# Swaps in a minibinder against an Acetobacteraceae glycosidase

The binder covers a patch of helix and adjoining loops on a glycosidase from Acetobacteraceae. Two tryptophans and a phenylalanine give this surface an aromatic center, with acidic side chains around it.

Target sequence: MPKEAQTSPPACHAPHGTVPAPAPRRPSRRAARLLPLLLAAPLLLAPPAAAKETFTTLSAYSANDPKLIHQFEKWLGCPVPHLMVFTDQASWEGIGWPQWFIDQFRGLNKPVLWSVAMIPRHSSLKAAASGAYNRYYVTAAQALAKTKPWPDGTIKVRLGWEMNGDWFPWAARGKEKDFVATFRHIVDAFRSVSDKFRFEWNINYGEAMDPLKAYPGDSYVDVIGMDFYWKHQYLPNDPVKAFEAIRDNRYGLRFIEDFAAQRGKPTAYSEWGIQGDNAGPFIQLFRDWVGRHNVLYTNYWNHDADYQGQLSSGRWPDSEAAFREAFCPVPGGPAGISRGP

Starting minibinder, 93 residues: MEKFELFKKALKIANGDPEKFKEYMKKHFPQFSDDQLSRFYEYYLENPEFFLYFFLRRFGLIDPDDEEDREELEEFVEESEEDVEELKRRRRR

In silico complex, binder last:
């Protein structure tokens, strides 16, 4: 595997939201006494399109290795309902040829969130924005269109993740128009091949860049995603305070859920991670957060590369137990969070 | 680089015959199963450019950060596209 294809860069350059904003005001229980008057206003704000999911699926990144997914399932006690797989990022030819990864994961017989690089390291958003490389997106789509769809009949693709950072070739700061044009070229190329494709636009937690400058538009985005990691060098060591800091950051969990709800779109947390044996309360708070919002899927970063958060290790028994309780509540059942019928 | 030269030789020896490719590859790349080698050769014949750029880097036969290796890869891909096209012409005759 190419190094770039196997890892998401750590969010070591985020979060640069250095001062916690005052906690966003939530409707209180006293606001419920105003509910008759407020019902008209909330109805005007209600998302027009996406039904709330009753189950959020969980998977893991385990070094892009199908054998390690089996080990993760064994450790967890529940099968994962989907996979997240990175295709090649090293060249235009690699981006245009996901077949190796399709074949490597075919035997698991599960739908995949495909994380597809927008451009390789030695190219530029400006060049791709011109449309000069669209043939590679078309060939990638032709291969991906044949893969197993999700239960809703779709094939899900995450494009250009963490573009508000500075570590990927598709970093959008100062190149927002070229990022948007490239994203739209990819979407158009994929749609020319199949109407099954659905696209996640994804940001990194807490970066300084305003990610909305690089939003490709509602007709190009089906899922609004966020990656976040509990990084002890930037966040409190207390699990509750750390979760609240991530939640309430200017570009944190509340921001992404509010943005998605305003557009009637579901969210996803395509990468997240914790470290240490004190993460139980953090995991429980995140599980509760997912249960309160329209989240389609999440993937735990279960690997000690770039971010040392592998849970299937035995080194953090309290955190590991909390994770199993949160995401495998019925042993042998599907990994994820049920919100009930 | 030595593994890259062995791989190049495997493709030349094969000359369109997957069994010759697999026989030579098994000697020098014992980590690959017979089924994997068959699939590699199918990929090569169908899409030599895309397959070679992916395969040689993925399995460490070239260093993508080394300028000499990049130049050799580029030459070999051009040669391979010609070789595969010639094999297709032989079949049409």
């Amino acid at each position: 595997m190419p190094k770039e294809a196997q890892t998401s860069p750590p969010a070591c350059h985020a979060p640069h939201g250095t001062v916690p904003a005052p906690a966003p005001r939530r409707p209180s229980r006293r606001a419920a006494r105003l509910l008759p008057l407020l019902l008209a206003a909330p109805l005007l704000l209600a998302p027009p399109a996406a039904a709330k999911e009753t189950f959020t699926t969980l998977s893991a990144y385990s070094a892009n290795d199908p054998k390690l997914i089996h080990q993760f399932e064994k450790w967890l006690g529940c099968p994962v309902p989907h996979l997240m797989v990175f295709t090649d990022q090293a060249s235009w030819e690699g981006i245009g040829w996901p077949q190796w990864f399709i074949d490597q994961f075919r035997g698991l017989n599960k739908p995949v969130l495909w994380s597809v690089a927008m451009i390789p390291r030695h190219s530029s958003l400006k060049a791709a924005a011109s449309g000069a490389y669209n043939r590679y997106y078309v060939t990638a789509a032709q291969a991906l269109a044949k893969t197993k769809p999700w239960p809703d009949g779709t094939i899900k693709v995450r494009l250009g993740w963490e573009m508000n950072g500075d570590w990927f070739p598709w970093a959008a700061r100062g190149k927002e128009k070229d990022f948007v044009a490239t994203f739209r070229h990819i979407v158009d190329a994929f749609r020319s091949v199949s109407d099954k494709f659905r696209f996640e636009w994804n940001i990194n937690y807490g970066e300084a860049m305003d990610p909305l400058k690089a939003y490709p538009g509602d007709s190009y985005v089906d899922v609004i995603g966020m990656d976040f990691y509990w990084k002890h060098q930037y966040l409190p060591n207390d699990p509750v305070k750390a979760f609240e800091a991530i939640r309430d950051n200017r570009y944190g969990l509340r921001f992404i859920e509010d943005f998605a709800a305003q557009r009637g779109k579901p969210t996803a947390y395509s990468e997240w991670g914790i470290q240490g044996d004190n993460a139980g309360p953090f995991i429980q708070l995140f599980r509760d957060w997912v249960g309160r919002h329209n989240v389609l899927y999440t993937n735990y970063w279960n690997h000690d590369a770039d971010y040392q958060g592998q849970l299937s290790s035995g080194r953090w028994p309290d955190s590991e137990a909390a994770f199993r309780e949160a995401f495998c509540p019925v042993p042998g059942g599907p990994a994820g969070i049920s919100r009930g019928p | 680089m030595e593994k890259f030269e062995l791989f190049k030789k495997a493709l030349k020896i094969a000359n369109g015959d997957p069994e010759k490719f697999k026989e030579y590859m098994k000697k020098h790349f014992p980590q690959f199963s017979d089924d994997q080698l068959s699939r590699f050769y199918e990929y090569y014949l169908e899409n030599p450019e895309f397959f070679l750029y992916f395969f040689l880097r993925r399995f460490g036969l070239i260093d993508p950060d080394d300028e000499e290796d990049r130049e050799e890869l580029e030459e070999f891909v051009e040669e391979s596209e010609e070789d595969v096209e010639e094999l297709k012409r032989r079949r049409r005759r």

Every structure and every effect on binding described here is computed, not measured. Each step makes one or two swaps in the reference, meaning the best design so far. Swapped residues always belong to the binder, and target residues are marked as such.

## Step 1: leucine in place of Arg39, isoleucine in place of Phe40

Both positions are in helix 3, where Arg39 grazes target Asp103 and Phe40 rests on target Trp100. In terms of binding, the pair presumably makes the binder superior to the starting design, and both swaps are kept.

Leu39 brushes target Asp103 and Gln104, Ile40 still meets target Trp100, and binder Phe54 gains contact with target Gly94. Smaller side chains may let the helix settle more comfortably, though this step cannot separate the two effects.

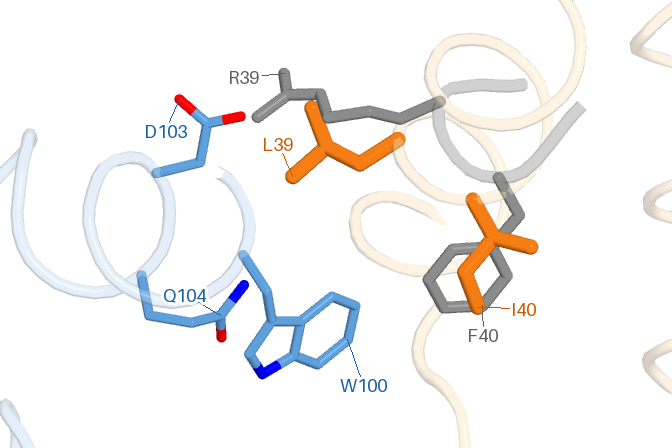
Leucine and isoleucine (orange) in place of Arg39 and Phe40 (gray), with target Trp100, Asp103 and Gln104 (blue). In every panel, a dashed line is a polar contact in that particular model; the text goes by what most predictions agree on, which may be fewer bonds.

## Step 2: methionine in place of Phe50, isoleucine in place of Arg58

In helix 4, Phe50 lies against target Gly96, Trp97, Tyr136 and Thr139, while Arg58 just reaches target Asp88 and Phe101. These swaps weaken predicted affinity and are dropped.

The variant cannot be placed reliably on the target. Losing the well-surrounded ring is a plausible cause, but either swap could contribute.

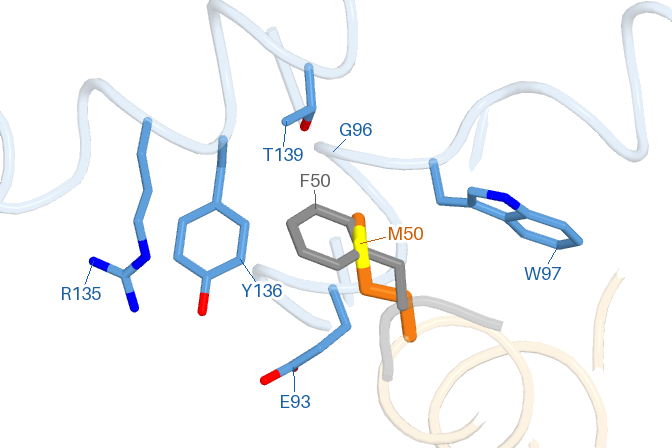
Methionine in place of Phe50, with target Gly96, Trp97, Tyr136 and Thr139.

## Step 3: glycine in place of Tyr43, asparagine in place of Arg57

Tyr43, in helix 3, contacts target Trp97, Gln99 and Trp100 and hydrogen-bonds to target Asp103. Arg57, in helix 4, touches target Ser91 and forms a salt bridge with target Glu93. The change seems to hurt modelled binding badly and is discarded.

No dependable pose emerges. Glycine has no side chain and tends to destabilize helices, and asparagine cannot form a salt bridge, so both may matter.

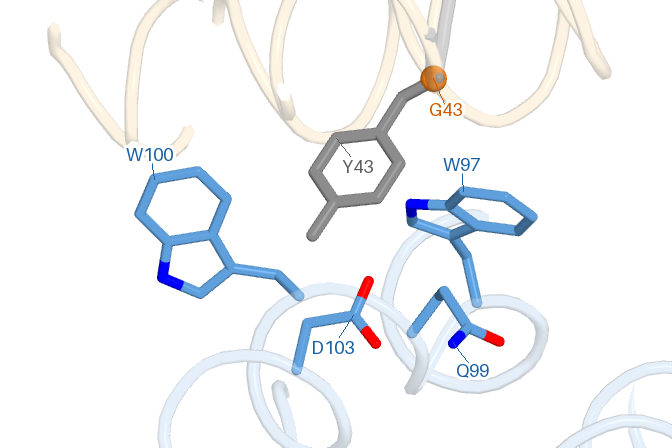
Glycine in place of Tyr43, laid onto the earlier pose, with target Trp97, Trp100 and Asp103.

## Step 4: leucine in place of Pro64

Pro64 sits in a loop and has no lasting contact with the target. Leucine is predicted to make the binder superior to the reference and is carried forward.

Leu64 now rests against target Ala90, as does binder Arg57. Binder Glu49 gains contact with target Glu93, while binder Phe54 leaves target Gly94. The benefit probably comes from a small added hydrophobic contact at the edge of the site.

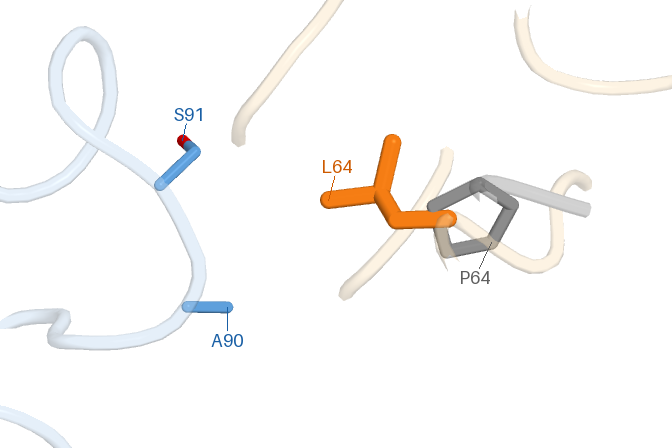
Leucine in place of Pro64, with target Ala90 and Ser91.

## Step 5: tyrosines in place of Phe54 and Arg58

Phe54, in helix 4, nestles among target Asp88, Trp97, Trp100 and Phe101, and Arg58 skims the last two. The swaps sharply weaken predicted affinity, so the reference stands.

Tyr54 hydrogen-bonds to target Asp88 but gives up target Trp100 and Phe101 to Tyr58. The binder shifts, and its Phe51 loses target Trp97. The hydroxyl at 54 may pull the ring out of its hydrophobic seat, although Tyr58 could also drive the shift.

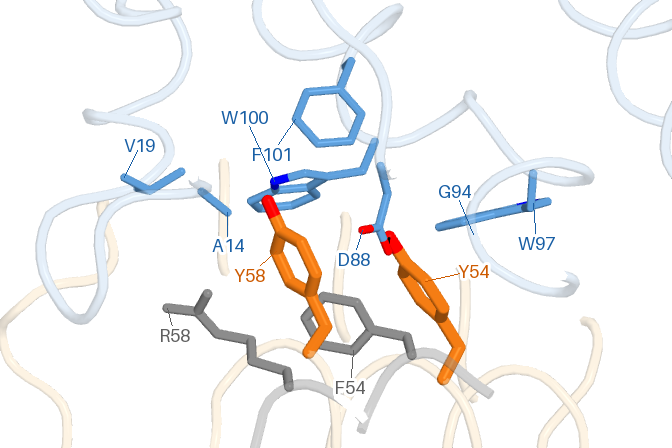
Tyrosines in place of Phe54 and Arg58, with target Asp88, Trp97, Trp100 and Phe101.

## Step 6: proline in place of Phe50

Phe50 here touches target Glu93, Gly96, Trp97, Tyr136 and Thr139. The change seems to hurt in the model and is not kept.

Pro50 retains only target Trp97, and the binder moves, its Gln36 forming a hydrogen bond with target Gln104. Proline likely fills too little of the space and may also strain the helix.

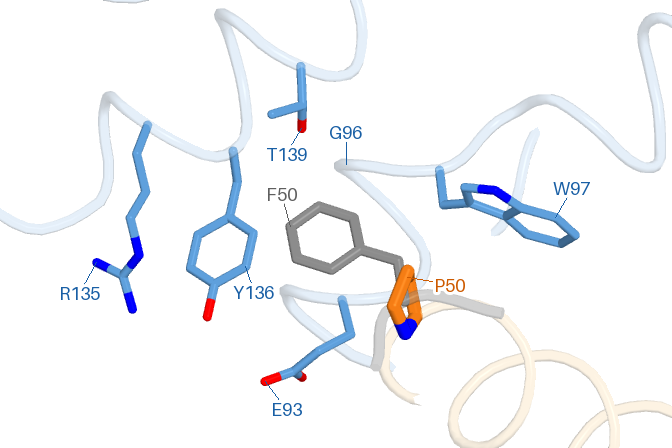
Proline in place of Phe50, with target Glu93, Trp97, Tyr136 and Thr139.

## Step 7: lysine in place of Phe54

Phe54 contacts target Asp88 and the aromatic cluster of target Trp97, Trp100 and Phe101. Lysine presumably makes the binder far inferior to the reference and is rejected.

The model finds no convincing placement. Any attraction to target Asp88 apparently fails to repay losing the ring and putting a charge among hydrophobic groups.

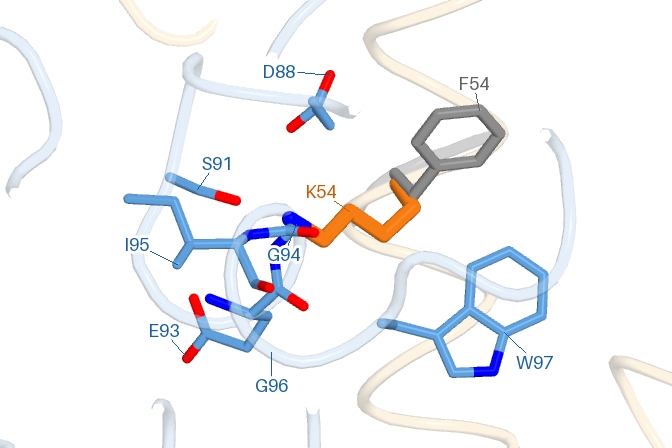
Lysine in place of Phe54, laid onto the earlier pose, with target Asp88, Glu93 and Trp97.

## Step 8: leucine in place of Tyr43

Tyr43 lies across target Trp97, Gln99 and Trp100 and hydrogen-bonds to target Asp103. This swap greatly weakens computed affinity and is dropped.

Leu43 touches the same three residues but cannot make the hydrogen bond. The pose changes, and binder Phe54 loses target Trp97. Hydrophobic bulk alone appears insufficient to hold the binder in register.

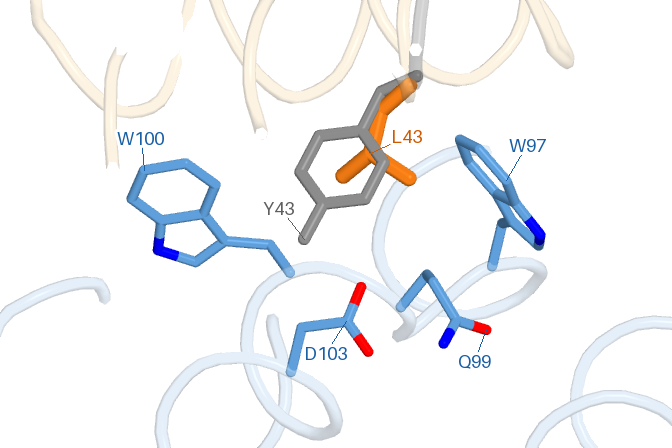
Leucine in place of Tyr43, with target Trp97, Gln99, Trp100 and Asp103.

## Step 9: phenylalanine in place of Ile40

This restores the original residue where Ile40 now has no consistent target contact. The reversal seems to hurt predicted binding, so isoleucine stays.

Phe40 reaches target Trp100, but the binder shifts. The larger ring may disturb the fit of its neighbors, which suggests that isoleucine contributes to the gain in step 1.

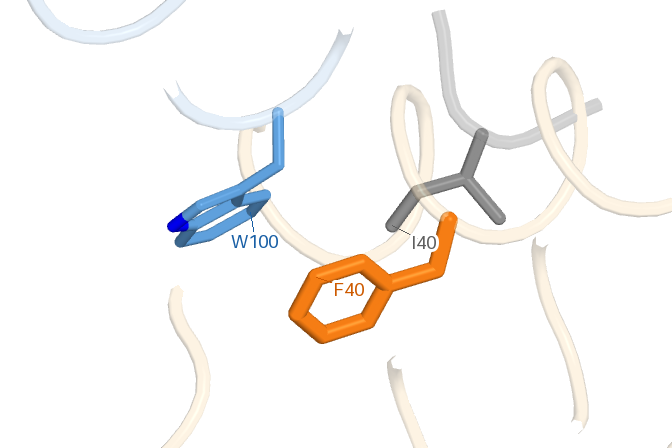
Phenylalanine in place of Ile40, with target Trp100.

## Step 10: glutamate in place of Gln31

Gln31 is a loop residue without a stable partner on the target. Glutamate presumably leaves the binder on par with the reference and is not adopted.

In a shifted pose, Glu31 makes a backbone-to-backbone hydrogen bond with target Met1. Chain ends are often mobile, so such a bond may be worth little.

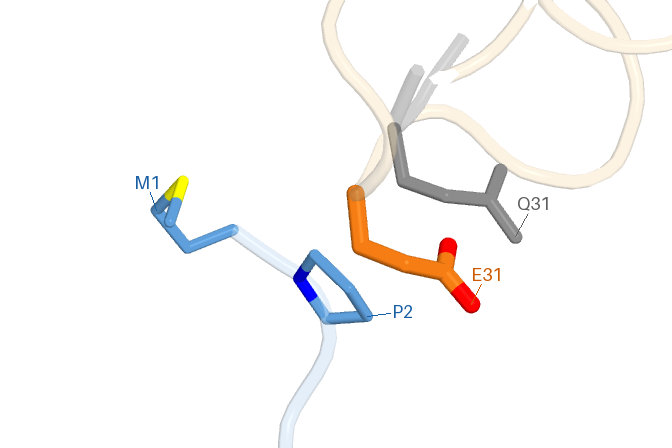
Glutamate in place of Gln31, with target Met1 and Pro2.

## Step 11: isoleucine in place of Phe50, glutamate in place of Arg58

Phe50 spans target Glu93, Gly96, Trp97, Tyr136 and Thr139, and Arg58 lightly contacts target Trp100 and Phe101. Together the swaps greatly weaken expected affinity, and neither is kept.

Ile50 holds only target Trp97, and Glu58 comes near the like charge of target Asp88. The binder moves, its Glu49 and Tyr53 leaving target Glu93. Lost packing and charge repulsion are both plausible causes.

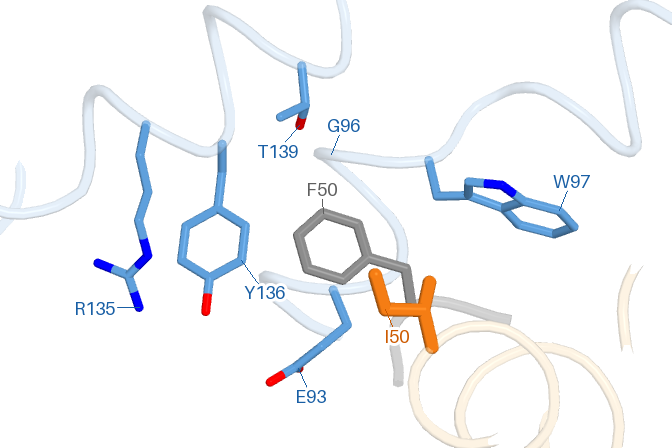
Isoleucine in place of Phe50, with target Glu93, Trp97, Tyr136 and Thr139.

## Step 12: methionine in place of Phe54

Phe54 sits against target Asp88, Trp97, Trp100 and Phe101. The change seems to hurt modelled binding severely and is discarded.

No reliable complex results. Since methionine is also hydrophobic, the site probably needs the flat, rigid shape of the phenyl ring as well.

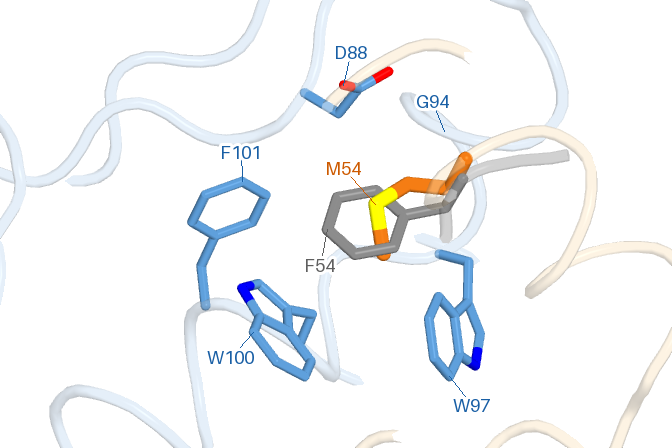
Methionine in place of Phe54, with target Asp88, Trp97, Trp100 and Phe101.

## Step 13: arginine in place of Ile40, tyrosine in place of Arg57

Ile40 has no persistent target contact, and Arg57 leans on target Ala90. The pair is predicted to make the binder far inferior to the reference and is rejected.

The pose is too uncertain for contacts to explain the loss or assign it to either swap.

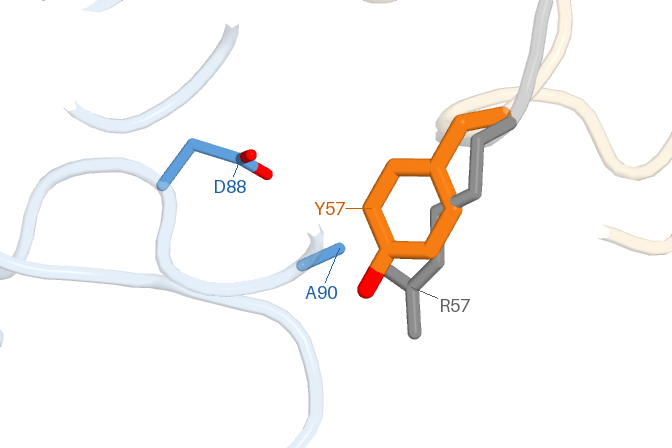
Tyrosine in place of Arg57, laid onto the earlier pose, with target Asp88 and Ala90.

## Step 14: tyrosine in place of Glu49, phenylalanine in place of Arg57

Glu49, in helix 4, presses against target Glu93 despite their shared charge, and Arg57 touches target Ala90. These swaps strongly weaken predicted affinity and are dropped.

The variant has no trustworthy pose. The added rings may crowd the interface, outweighing any relief of charge repulsion.

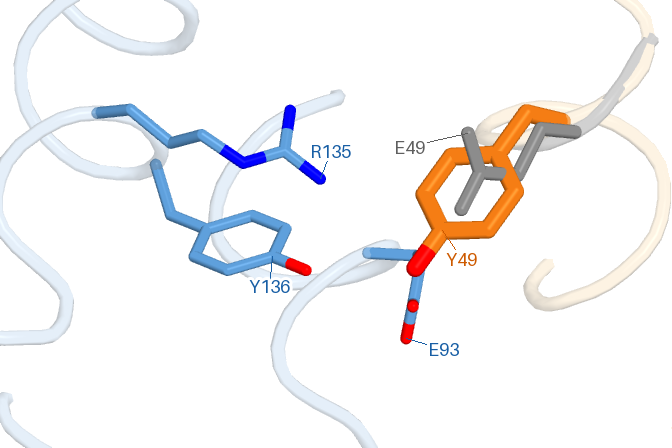
Tyrosine in place of Glu49, laid onto the earlier pose, with target Glu93, Arg135 and Tyr136.

## Step 15: valine in place of Leu64

Leu64 reaches from its loop to target Ala90. The change seems to hurt computed binding, so leucine stays.

Val64 loses that contact and only grazes target His122, while binder Gln36 gains a hydrogen bond to target Gln104. Valine, like the original proline, is probably too short.

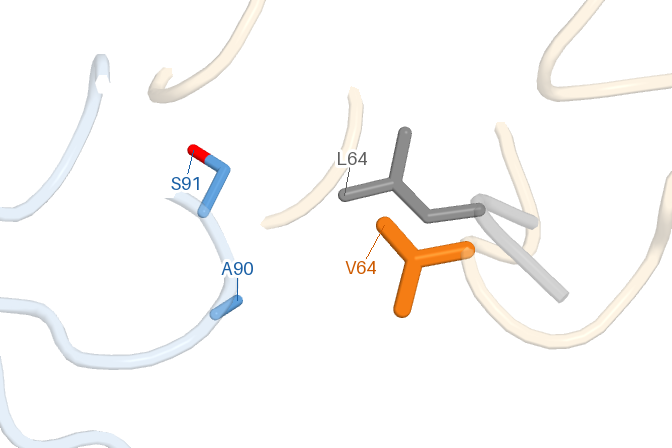
Valine in place of Leu64, with target Ala90 and Ser91.

## Step 16: isoleucine in place of Arg57, glutamate in place of Arg93

Arg57 rests on target Ala90, while Arg93, at the binder's C terminus, has no regular target contact. The pair presumably makes the binder superior to the reference, and both swaps are kept.

Ile57 only brushes target Ala90 and Ser91, and the new terminal glutamate finds no steady partner. The contacts do not explain the gain, and neither swap can be credited alone.

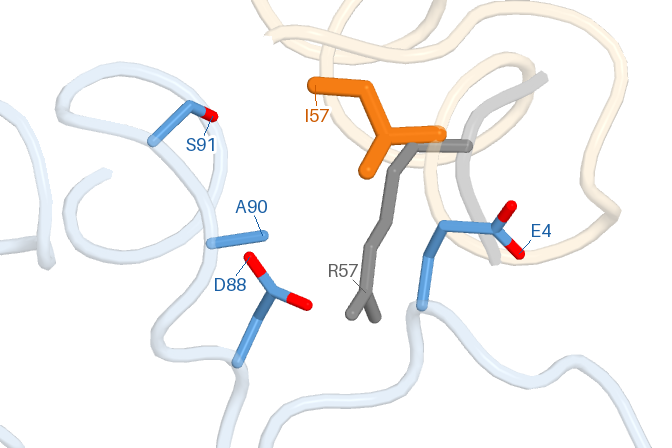
Isoleucine in place of Arg57, with target Asp88, Ala90 and Ser91.

## Step 17: histidine in place of Tyr43, lysine in place of Arg89

Tyr43 contacts target Trp97 and Trp100 and hydrogen-bonds to target Asp103. Arg89, in helix 5, makes no lasting target contact. The swaps weaken predicted affinity and are not kept.

His43 preserves the hydrogen bond and the contact with target Trp97 but loses target Trp100, which binder Gln36 now touches. Lys89 remains unengaged. The smaller ring is the likelier cause, though it is not tested alone.

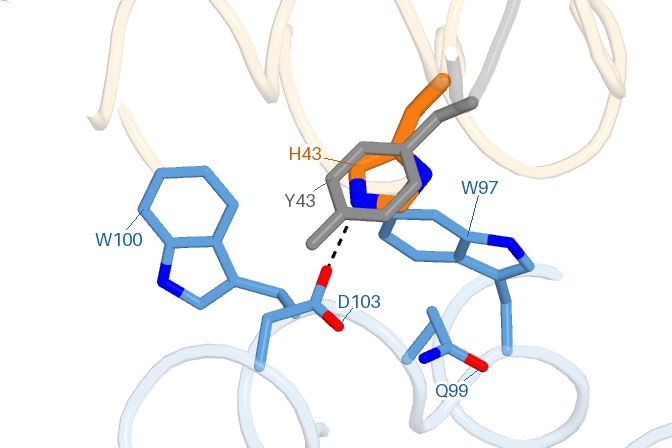
Histidine in place of Tyr43, with target Trp97, Trp100 and Asp103.

## The combined swaps

The best design is that of step 16, carrying Leu39, Ile40, Ile57, Leu64 and Glu93 on the binder. It is predicted to bind far better than the starting design, and its interface is modelled with confidence.

Final sequence: MEKFELFKKALKIANGDPEKFKEYMKKHFPQFSDDQLSLIYEYYLENPEFFLYFFLIRFGLIDLDDEEDREELEEFVEESEEDVEELKRRRRE

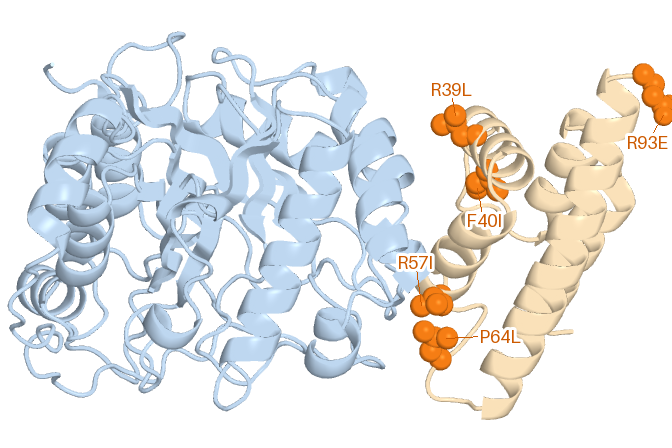
The final complex, with the target pale blue, the binder pale orange and side chains that differ from the start as orange spheres.

## What this target wants from a binder

The predictions favor three aromatic anchors around target Trp97. Binder Phe54 supplies a nonpolar ring against target Trp100 and Phe101, and binder Phe50 reaches across to target Tyr136 and Thr139. Binder Tyr43 combines a broad ring with a hydrogen bond to target Asp103. The binder's Phe51, Tyr53 and Phe59 add packing, and its Asp65 hydrogen-bonds to target His122, but no swap tests these.

Around the anchors, the predictions favor aliphatic side chains: isoleucine over phenylalanine at binder position 40, and a leucine at 64 long enough to reach target Ala90. Binder position 57 accepts isoleucine, whereas the paired swaps that put a ring there fare far worse.

The predictions argue against shrinking an anchor or making it aliphatic or charged. Less directly, they also argue against a hydroxyl at binder position 54 and an acid at 58, next to target Asp88. In these models, a new hydrogen bond at the rim does not make up for lost aromatic packing at the center.